Replacements in a nanobody against a Botryosphaeriaceae cytochrome P450 protein

The target is a cytochrome P450 protein from Botryosphaeriaceae, possibly a single domain of it: MKFSLSFTPVTLALVHHVTAAAIKPRADGFKLYAYGHDLSEGLDVFLADGVAYAGKQAPSNASSVSNITLSTADSESGTWTVTTDSGDTFNWGIASSGSALETVGVANSSSSMNTTGFGLYGAWAYHLSDAGEIEMNYRAVSTGVDDLYVIKWAPSATVDDSALLINLRTASPVPITDKNKNRNRH

The starting nanobody, numbered sequentially like the target, is: EVQVVESGGGLVQPGGSLRLSCAASGFTLSSSELIIGWYRQAPGNQHERVAIITDGGLTRYPDSVKGRFTISRDNAKNTGYLQMNSLKSEDTAVYYCATYTIVGGKVSDTYWGQGTQVTVSS

Backbone model:
């Protein structure tokens, strides 16, 4: 009756109080920003033609580009509503096509997207799979334009070399100044 | 020092019910900061997650227990619960509570209890 060694006892270092740094979105909405070790800085998340992008400029061939505000429509199912600049609303989703890199964006009536399981832990966006795994499998795929990436989702731990690991956060980027350059951190 | 203690196990007949408790002490949590999972392990088997509840209240269950087990939490007491109904002999195992957080974009290491035995037999 031995407990599996895959569960190593955790050193008790962090539990005397809740940190004051827990970041909560506003009750009426939040923004998402993409962060990654390989990104120059945090990038705004926006929609172009229903697909999530992270960047400082719109893709040149997009017919429709919008900033977005997200809100939790139902915390128990983990459904997020995306509101565009026009005021139209959609559900945030991850495609379920069987691809190694799934499209992230908004669901429409004909799409096979997973629109449940989304949540925030402080400022960190996660997805709870149907199997009960907490996942943060967002990726950034270069468009070939500086600071412009398509956001994808990697359903398995195996990742394409062309897809950068990122996290989506509600915390906006802090501009880098000369004083802040010496505080570079990862 | 953080401690996690499971309780509420016991011997029960098939079709019976038990409510397990997972008491955490040695820290104070906001209502939204712990993720709580219940796991079980029978002799000779690998461990299995049977329920998870996130800080926001989102839950998941494997098909083997869905509809029979219900996870809940009382953040004021730093306590998680597992209500187990319609118990079957296959549910016989040691049940463990795990608590963990997300730190720096990763699931942090967790705190585990010593487990509580559940035995379902006629």
């Amino acid at each position: 009756m031995k407990f599996s060694l895959s569960f190593t006892p955790v050193t008790l270092a962090l539990v005397h109080h809740v940190t004051a740094a827990a970041i909560k979105p506003r009750a009426d909405g939040f923004k998402l920003y993409a962060y990654g070790h390989d990104l120059s800085e945090g990038l705004d998340v926006f929609l172009a033609d229903g697909v999530a992008y992270a960047g400082k400029q719109a893709p040149s061939n997009a017919s429709s580009v919008s900033n977005i505000t997200l809100s939790t429509a139902d915390s128990e199912s983990g459904t997020w509503t995306v509101t565009t600049d026009s005021g139209d609303t959609f559900n945030w989703g991850i495609a379920s096509s069987g691809s190694a890199l799934e499209t992230v964006g908004v669901a429409n009536s004909s799409s096979s997207m997973n629109t449940t399981g989304f949540g925030l832990y402080g400022a960190w966006a996660y997805h709870l799979s149907d199997a009960g795994e907490i996942e943060m499998n967002y990726r950034a795929v270069s468009t070939g334009v500086d600071d412009l990436y398509v956001i994808k989702w990697a359903p398995s731990a195996t990742v394409d070399d062309s897809a950068l690991l990122i996290n989506l956060r509600t915390a906006s980027p802090v501009p880098i100044t000369d004083k802040n350059k010496n505080r570079n951190r990862h | 020092e953080v401690q996690v203690v499971e309780s509420g196990g016991g011997l029960v007949q098939p079709g019976g019910s038990l409510r397990l408790s997972c008491a955490a002490s040695g820290f104070t949590l906001s209502s939204s900061e712990l993720i709580i999972g219940w796991y079980r392990q029978a002799p000779g088997n690998q461990h299995e997650r049977v329920a998870i509840i996130t800080d926001g209240g989102l839950t998941r269950y494997p098909d083997s227990v869905k509809g029979r087990f219900t996870i809940s939490r009382d953040n004021a007491k730093n306590t998680g619960y597992l209500q187990m109904n319609s118990l079957k002999s296959e549910d016989t195992a040691v049940y463990y509570c795990a608590t963990y957080t997300i730190v720096g974009g990763k699931v942090s290491d967790t705190y585990w209890g010593q487990g509580t035995q559940v035995t379902v037999s006629s």

Every structure and binding outcome here is predicted; none is measured.

What happens when the nanobody carries Leu29Phe in CDR1?

Prediction: The mutant binds about as well as the parent sequence, meaning the best design so far, and is set aside. Neither leucine nor phenylalanine keeps steady contact with the target, although the pose shifts.

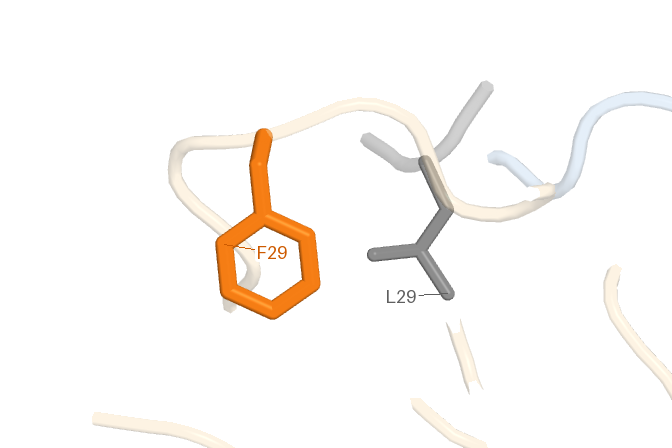
Leu29Phe is shown with the old side chain gray and the new one orange; target residues, blue in close-ups, are too distant to appear. Dashes in these pictures mark polar contacts in a single prediction; the text counts only contacts that most of the models share.

How does Gly104Asn in CDR3 fare?

Prediction: Binding is essentially unchanged, so glycine stays. The pose shifts, but asparagine, like glycine, only grazes target Trp124.

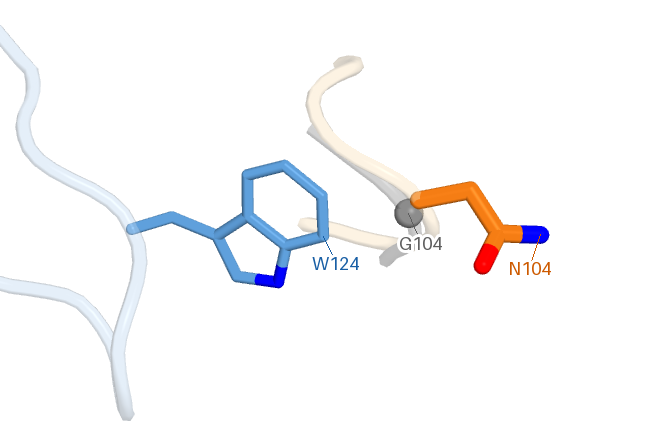
Gly104Asn is shown beside target Trp124.

What does Asp55Asn in CDR2 do?

Prediction: This mutant is predicted to bind better and becomes the parent sequence. Aspartate rests against target Tyr121. Asparagine keeps that contact and adds hydrogen bonds to the target's Leu120 backbone and Tyr126. The likely reason is that its amide can donate hydrogen bonds, which a carboxylate of similar size cannot.

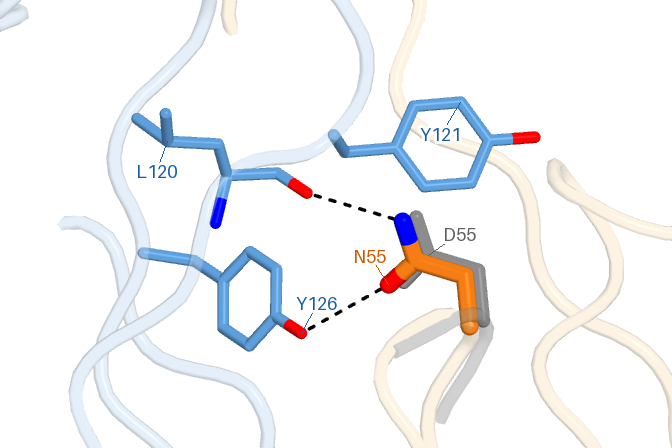
Asp55Asn is shown with target Leu120, Tyr121 and Tyr126.

Does Glu33Tyr in CDR1 alter binding?

Prediction: No real change is expected, and glutamate remains. Despite a shifted pose, both residues make a backbone hydrogen bond to target Tyr121, an interaction that probably depends little on the side chain.

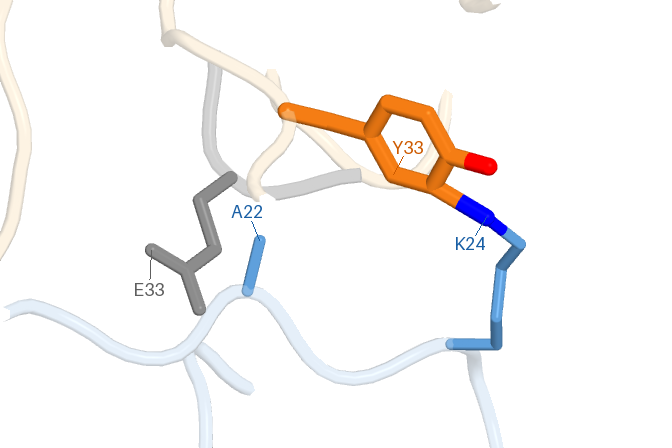
Glu33Tyr is shown with target Ala22 and Lys24.

What follows from Tyr100Gly in CDR3?

Prediction: The nanobody is predicted to bind worse, so the replacement is dropped. Neither residue has a lasting target contact, but nanobody Ile35 loses its packing against target Tyr121. The effect may be indirect, with an aromatic ring bracing neighboring binder residues in a way that flexible glycine cannot.

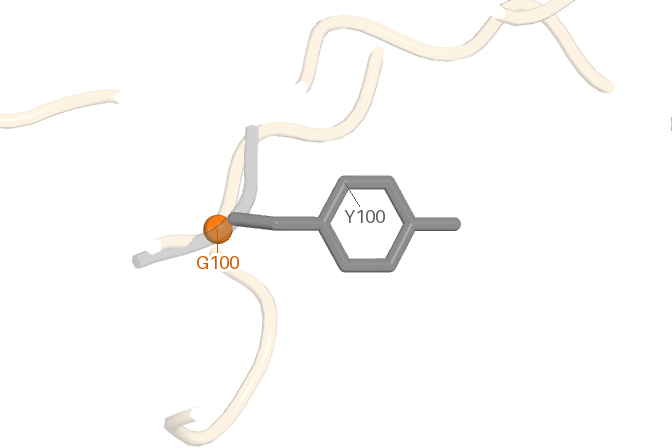
Tyr100Gly is shown with no target residue near enough to draw.

How do Gly57Arg and Thr59Tyr act together in CDR2?

Prediction: The pair is predicted to bind far worse and is discarded. In the parent sequence, Gly57 brushes target Ser75 and Glu76, while Thr59 brushes target Glu76 and Leu128. The mutant cannot be placed reliably on the target. Larger side chains may crowd this target loop, but neither replacement can be blamed individually.

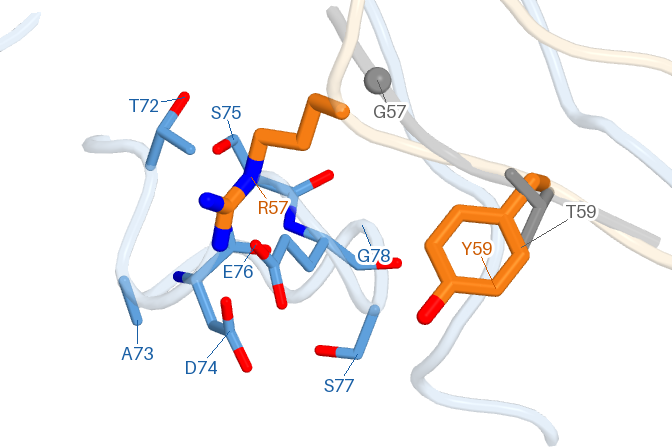
Gly57Arg and Thr59Tyr are shown with the target stretch from Thr72 to Gly78.

What is the effect of Lys106Gln in CDR3?

Prediction: Modelled binding holds level, and lysine is retained. Both side chains only skim target Met136, suggesting that the positive charge contributes little here.

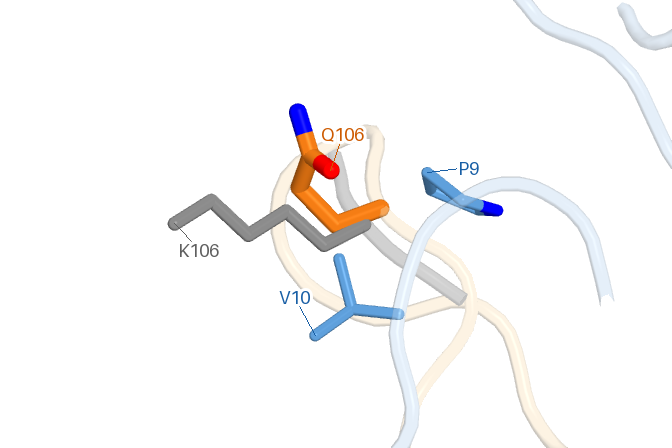
Lys106Gln is shown with target Pro9 and Val10.

How does the nanobody respond to Leu58Ala in CDR2?

Prediction: It is predicted to bind far worse, so leucine stays. Leucine nestles against target Ser77, Gly117 and Leu128, whereas the alanine mutant has no dependable pose. A lone methyl group probably cannot fill the space between these residues or supply the same hydrophobic contact.

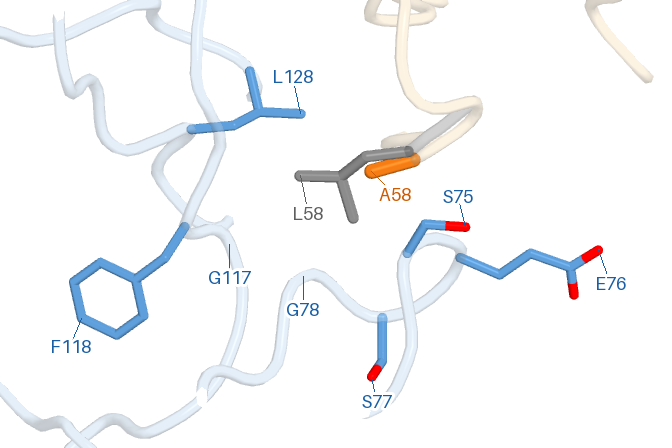
Leu58Ala is shown among target residues including Ser77, Gly117 and Leu128.

What comes of Gly56Asn in CDR2?

Prediction: Better binding is predicted, making this mutant the parent sequence. Glycine has only glancing contact with target Ser75 and Tyr126. Asparagine hydrogen-bonds to the target's Leu120 backbone and Tyr126, and nanobody Thr54 gains packing against target Leu128. A second short amide beside nanobody Asn55 appears to reinforce the same polar attachment to the target's strands.

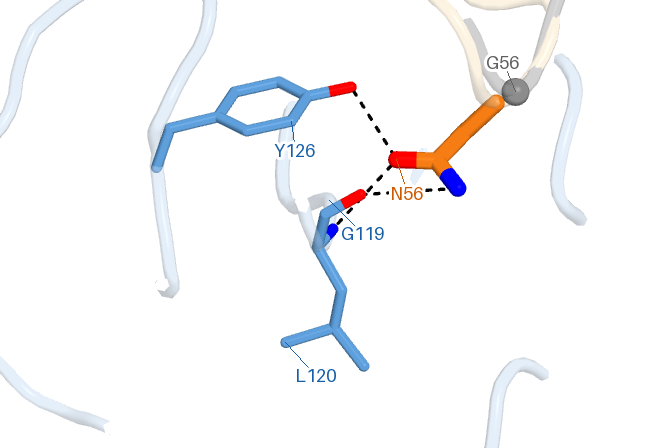
Gly56Asn is shown with target Gly119, Leu120 and Tyr126.

What if CDR3 carries both Thr101Ile and Gly105Ile?

Prediction: This combination is predicted to bind worse and is not kept. Threonine 101 lies against target Tyr121, which isoleucine hardly reaches. At nanobody position 105, isoleucine packs against target Trp124, where glycine only skirts target Trp124, Met136 and Asn167. The new packing may not repay the weakened contact or lost loop flexibility, but the two effects cannot be separated.

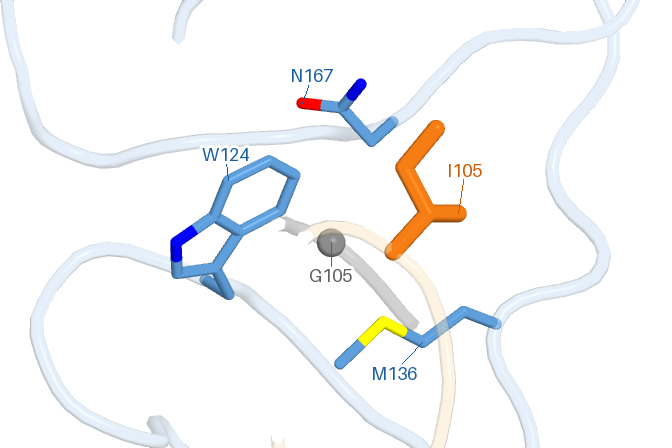
Gly105Ile is shown with target Trp124, Met136 and Asn167.

How does Thr54Met in CDR2 compare with the parent sequence?

Prediction: Far worse binding is expected, and threonine is kept. Threonine hydrogen-bonds to target Tyr126 and fits against both that ring and target Leu128. With methionine, no trustworthy pose emerges. Losing the hydroxyl and lengthening the side chain probably spoil a close fit.

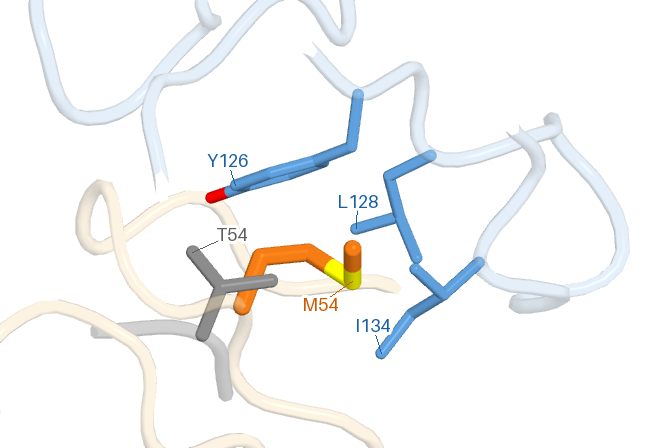
Thr54Met is shown with target Tyr126, Leu128 and Ile134.

What does Thr54Arg do at the same position?

Prediction: It too is predicted to bind far worse and is rejected. The pose is too uncertain to show what replaces threonine's contacts with target Tyr126 and Leu128. Arginine can donate hydrogen bonds but shares methionine's length, which suggests that this site needs a compact residue.

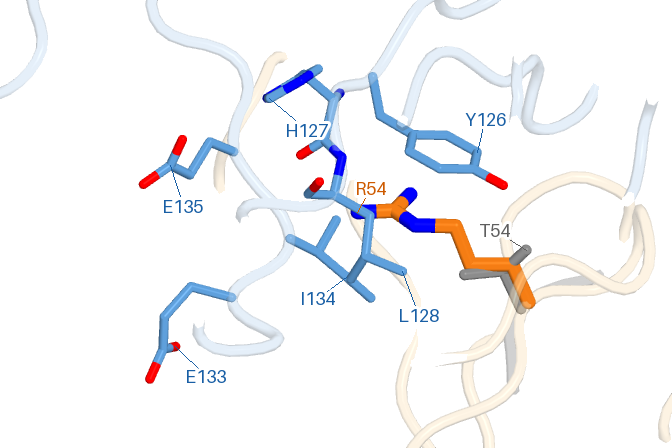
Thr54Arg is shown with target residues including Tyr126, Leu128 and Glu133.

Does Gly104Val in CDR3 make a difference?

Prediction: The mutant is predicted to bind worse, leaving glycine in place. Both residues make only faint contact with target Trp124, so the contacts do not explain the loss. Since asparagine is tolerated here in an earlier parent sequence, valine's branching near the backbone may strain the loop.

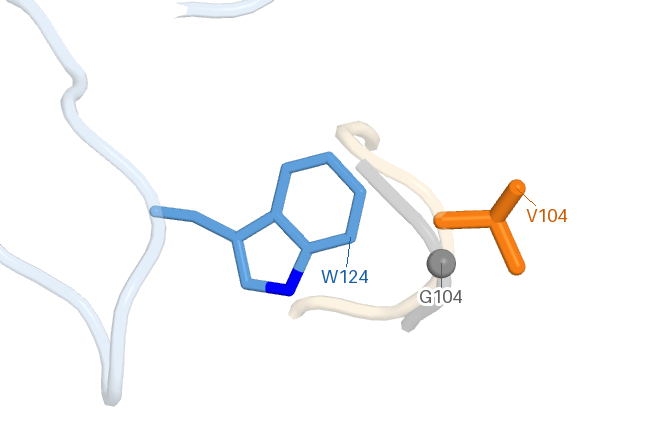
Gly104Val is shown beside target Trp124.

What results from pairing Ile35Trp in CDR1 with Asn56Ile in CDR2?

Prediction: Together they are predicted to bind far worse, and neither is carried forward. Tryptophan keeps the isoleucine's contacts with target Tyr121 and Ile134 and also reaches target Tyr126 and Leu128. Nanobody Ile56, however, loses asparagine's hydrogen bonds to target Leu120 and Tyr126, leaving only light contacts.

The pose shifts, and nanobody Thr59 gains a hydrogen bond between its backbone and that of target Glu76. Meanwhile, nanobody Ile52 and Thr54 stop packing against target Leu128, as does nanobody Ile102 against target Tyr126. Lost hydrogen bonds, crowding by tryptophan or both could be responsible.

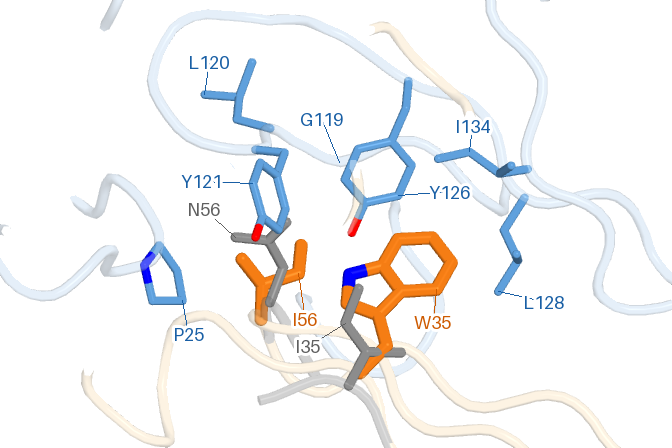
Ile35Trp and Asn56Ile are shown with target residues including Leu120, Tyr121, Tyr126, Leu128 and Ile134.

How does Arg60Phe in CDR2 fare?

Prediction: It is predicted to bind far worse, so arginine remains. Arginine hydrogen-bonds to the backbone of target Leu128 and Ser129 and lies along target Leu128, Asp130 and Gly132. Phenylalanine holds no steady contact, and the nanobody adopts a different pose. Arginine's hydrogen-bond donors and positive charge probably anchor it to this acidic turn as a nonpolar ring cannot.

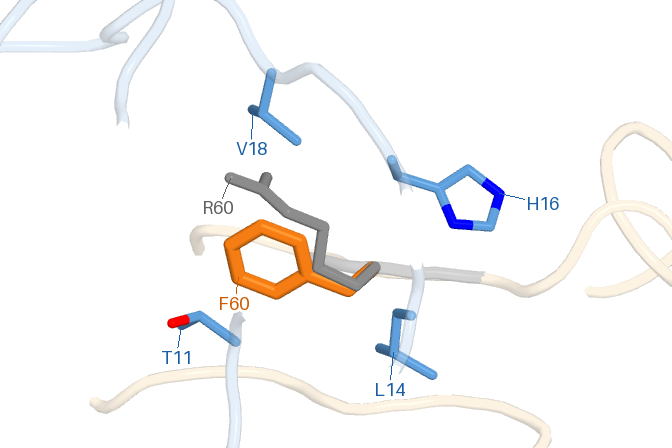
Arg60Phe is shown with target Thr11, Leu14, His16 and Val18.

What happens with Tyr100Phe and Thr101Met together in CDR3?

Prediction: The mutant is predicted to bind better, and both replacements are kept. Tyrosine only grazes target Tyr121 and Ile134, whereas phenylalanine settles against Ile134. Methionine retains just a trace of threonine's contact with target Tyr121, and nanobody Ile35 stops packing against target Ile134. A ring without a hydroxyl may suit this hydrophobic spot, but neither replacement is tested alone, so the gain belongs to the pair.

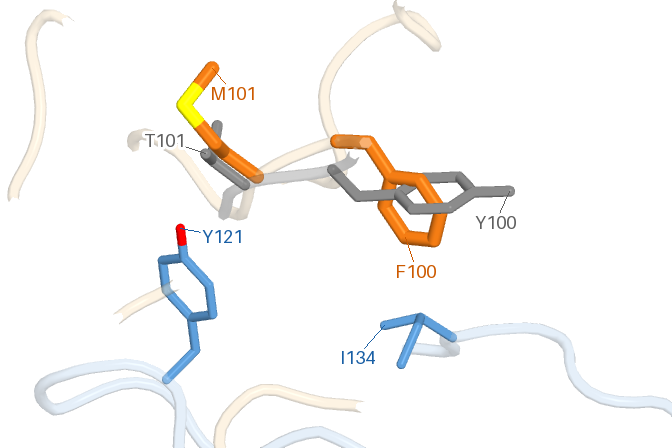
Tyr100Phe and Thr101Met are shown with target Tyr121 and Ile134.

The best design overall combines Asp55Asn, Gly56Asn, Tyr100Phe and Thr101Met. It is predicted to bind far better than the starting nanobody, with a confidently modelled interface.

Its sequence is: EVQVVESGGGLVQPGGSLRLSCAASGFTLSSSELIIGWYRQAPGNQHERVAIITNNGLTRYPDSVKGRFTISRDNAKNTGYLQMNSLKSEDTAVYYCATFMIVGGKVSDTYWGQGTQVTVSS

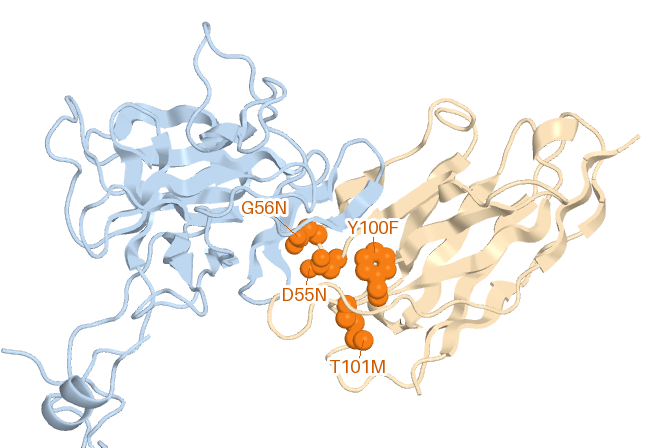
The final complex shows the target in pale blue, the nanobody in pale orange and the side chains that differ from the start as orange spheres.

For this target, the predictions favor a closely fitted CDR2. Compact Thr54 and the amides of Asn55 and Asn56 hydrogen-bond to target Tyr126, with both amides also reaching the target's Leu120 backbone. Nanobody Leu58 supplies hydrophobic bulk against target Leu128, while nanobody Arg60 holds the adjacent backbone.

Elsewhere, the favored design uses hydrophobic side chains: nanobody Phe100 and Val107 meet target Ile134, nanobody Ile35 meets target Tyr121, and nanobody Ile102 covers target Tyr121, Trp124, Tyr126 and Met136. Framework Arg49, never varied, forms a salt bridge with target Glu133.

The predictions disfavor long side chains at nanobody position 54, trimming Leu58, exchanging Arg60 for a nonpolar ring, glycine at 100 and valine at 104. They also disfavor the tested pairs that enlarge 57 and 59, put isoleucine at 101 and 105, or combine Trp35 with Ile56. Added hydrophobic contact appears useful only while CDR2 keeps its hydrogen bonds and close fit.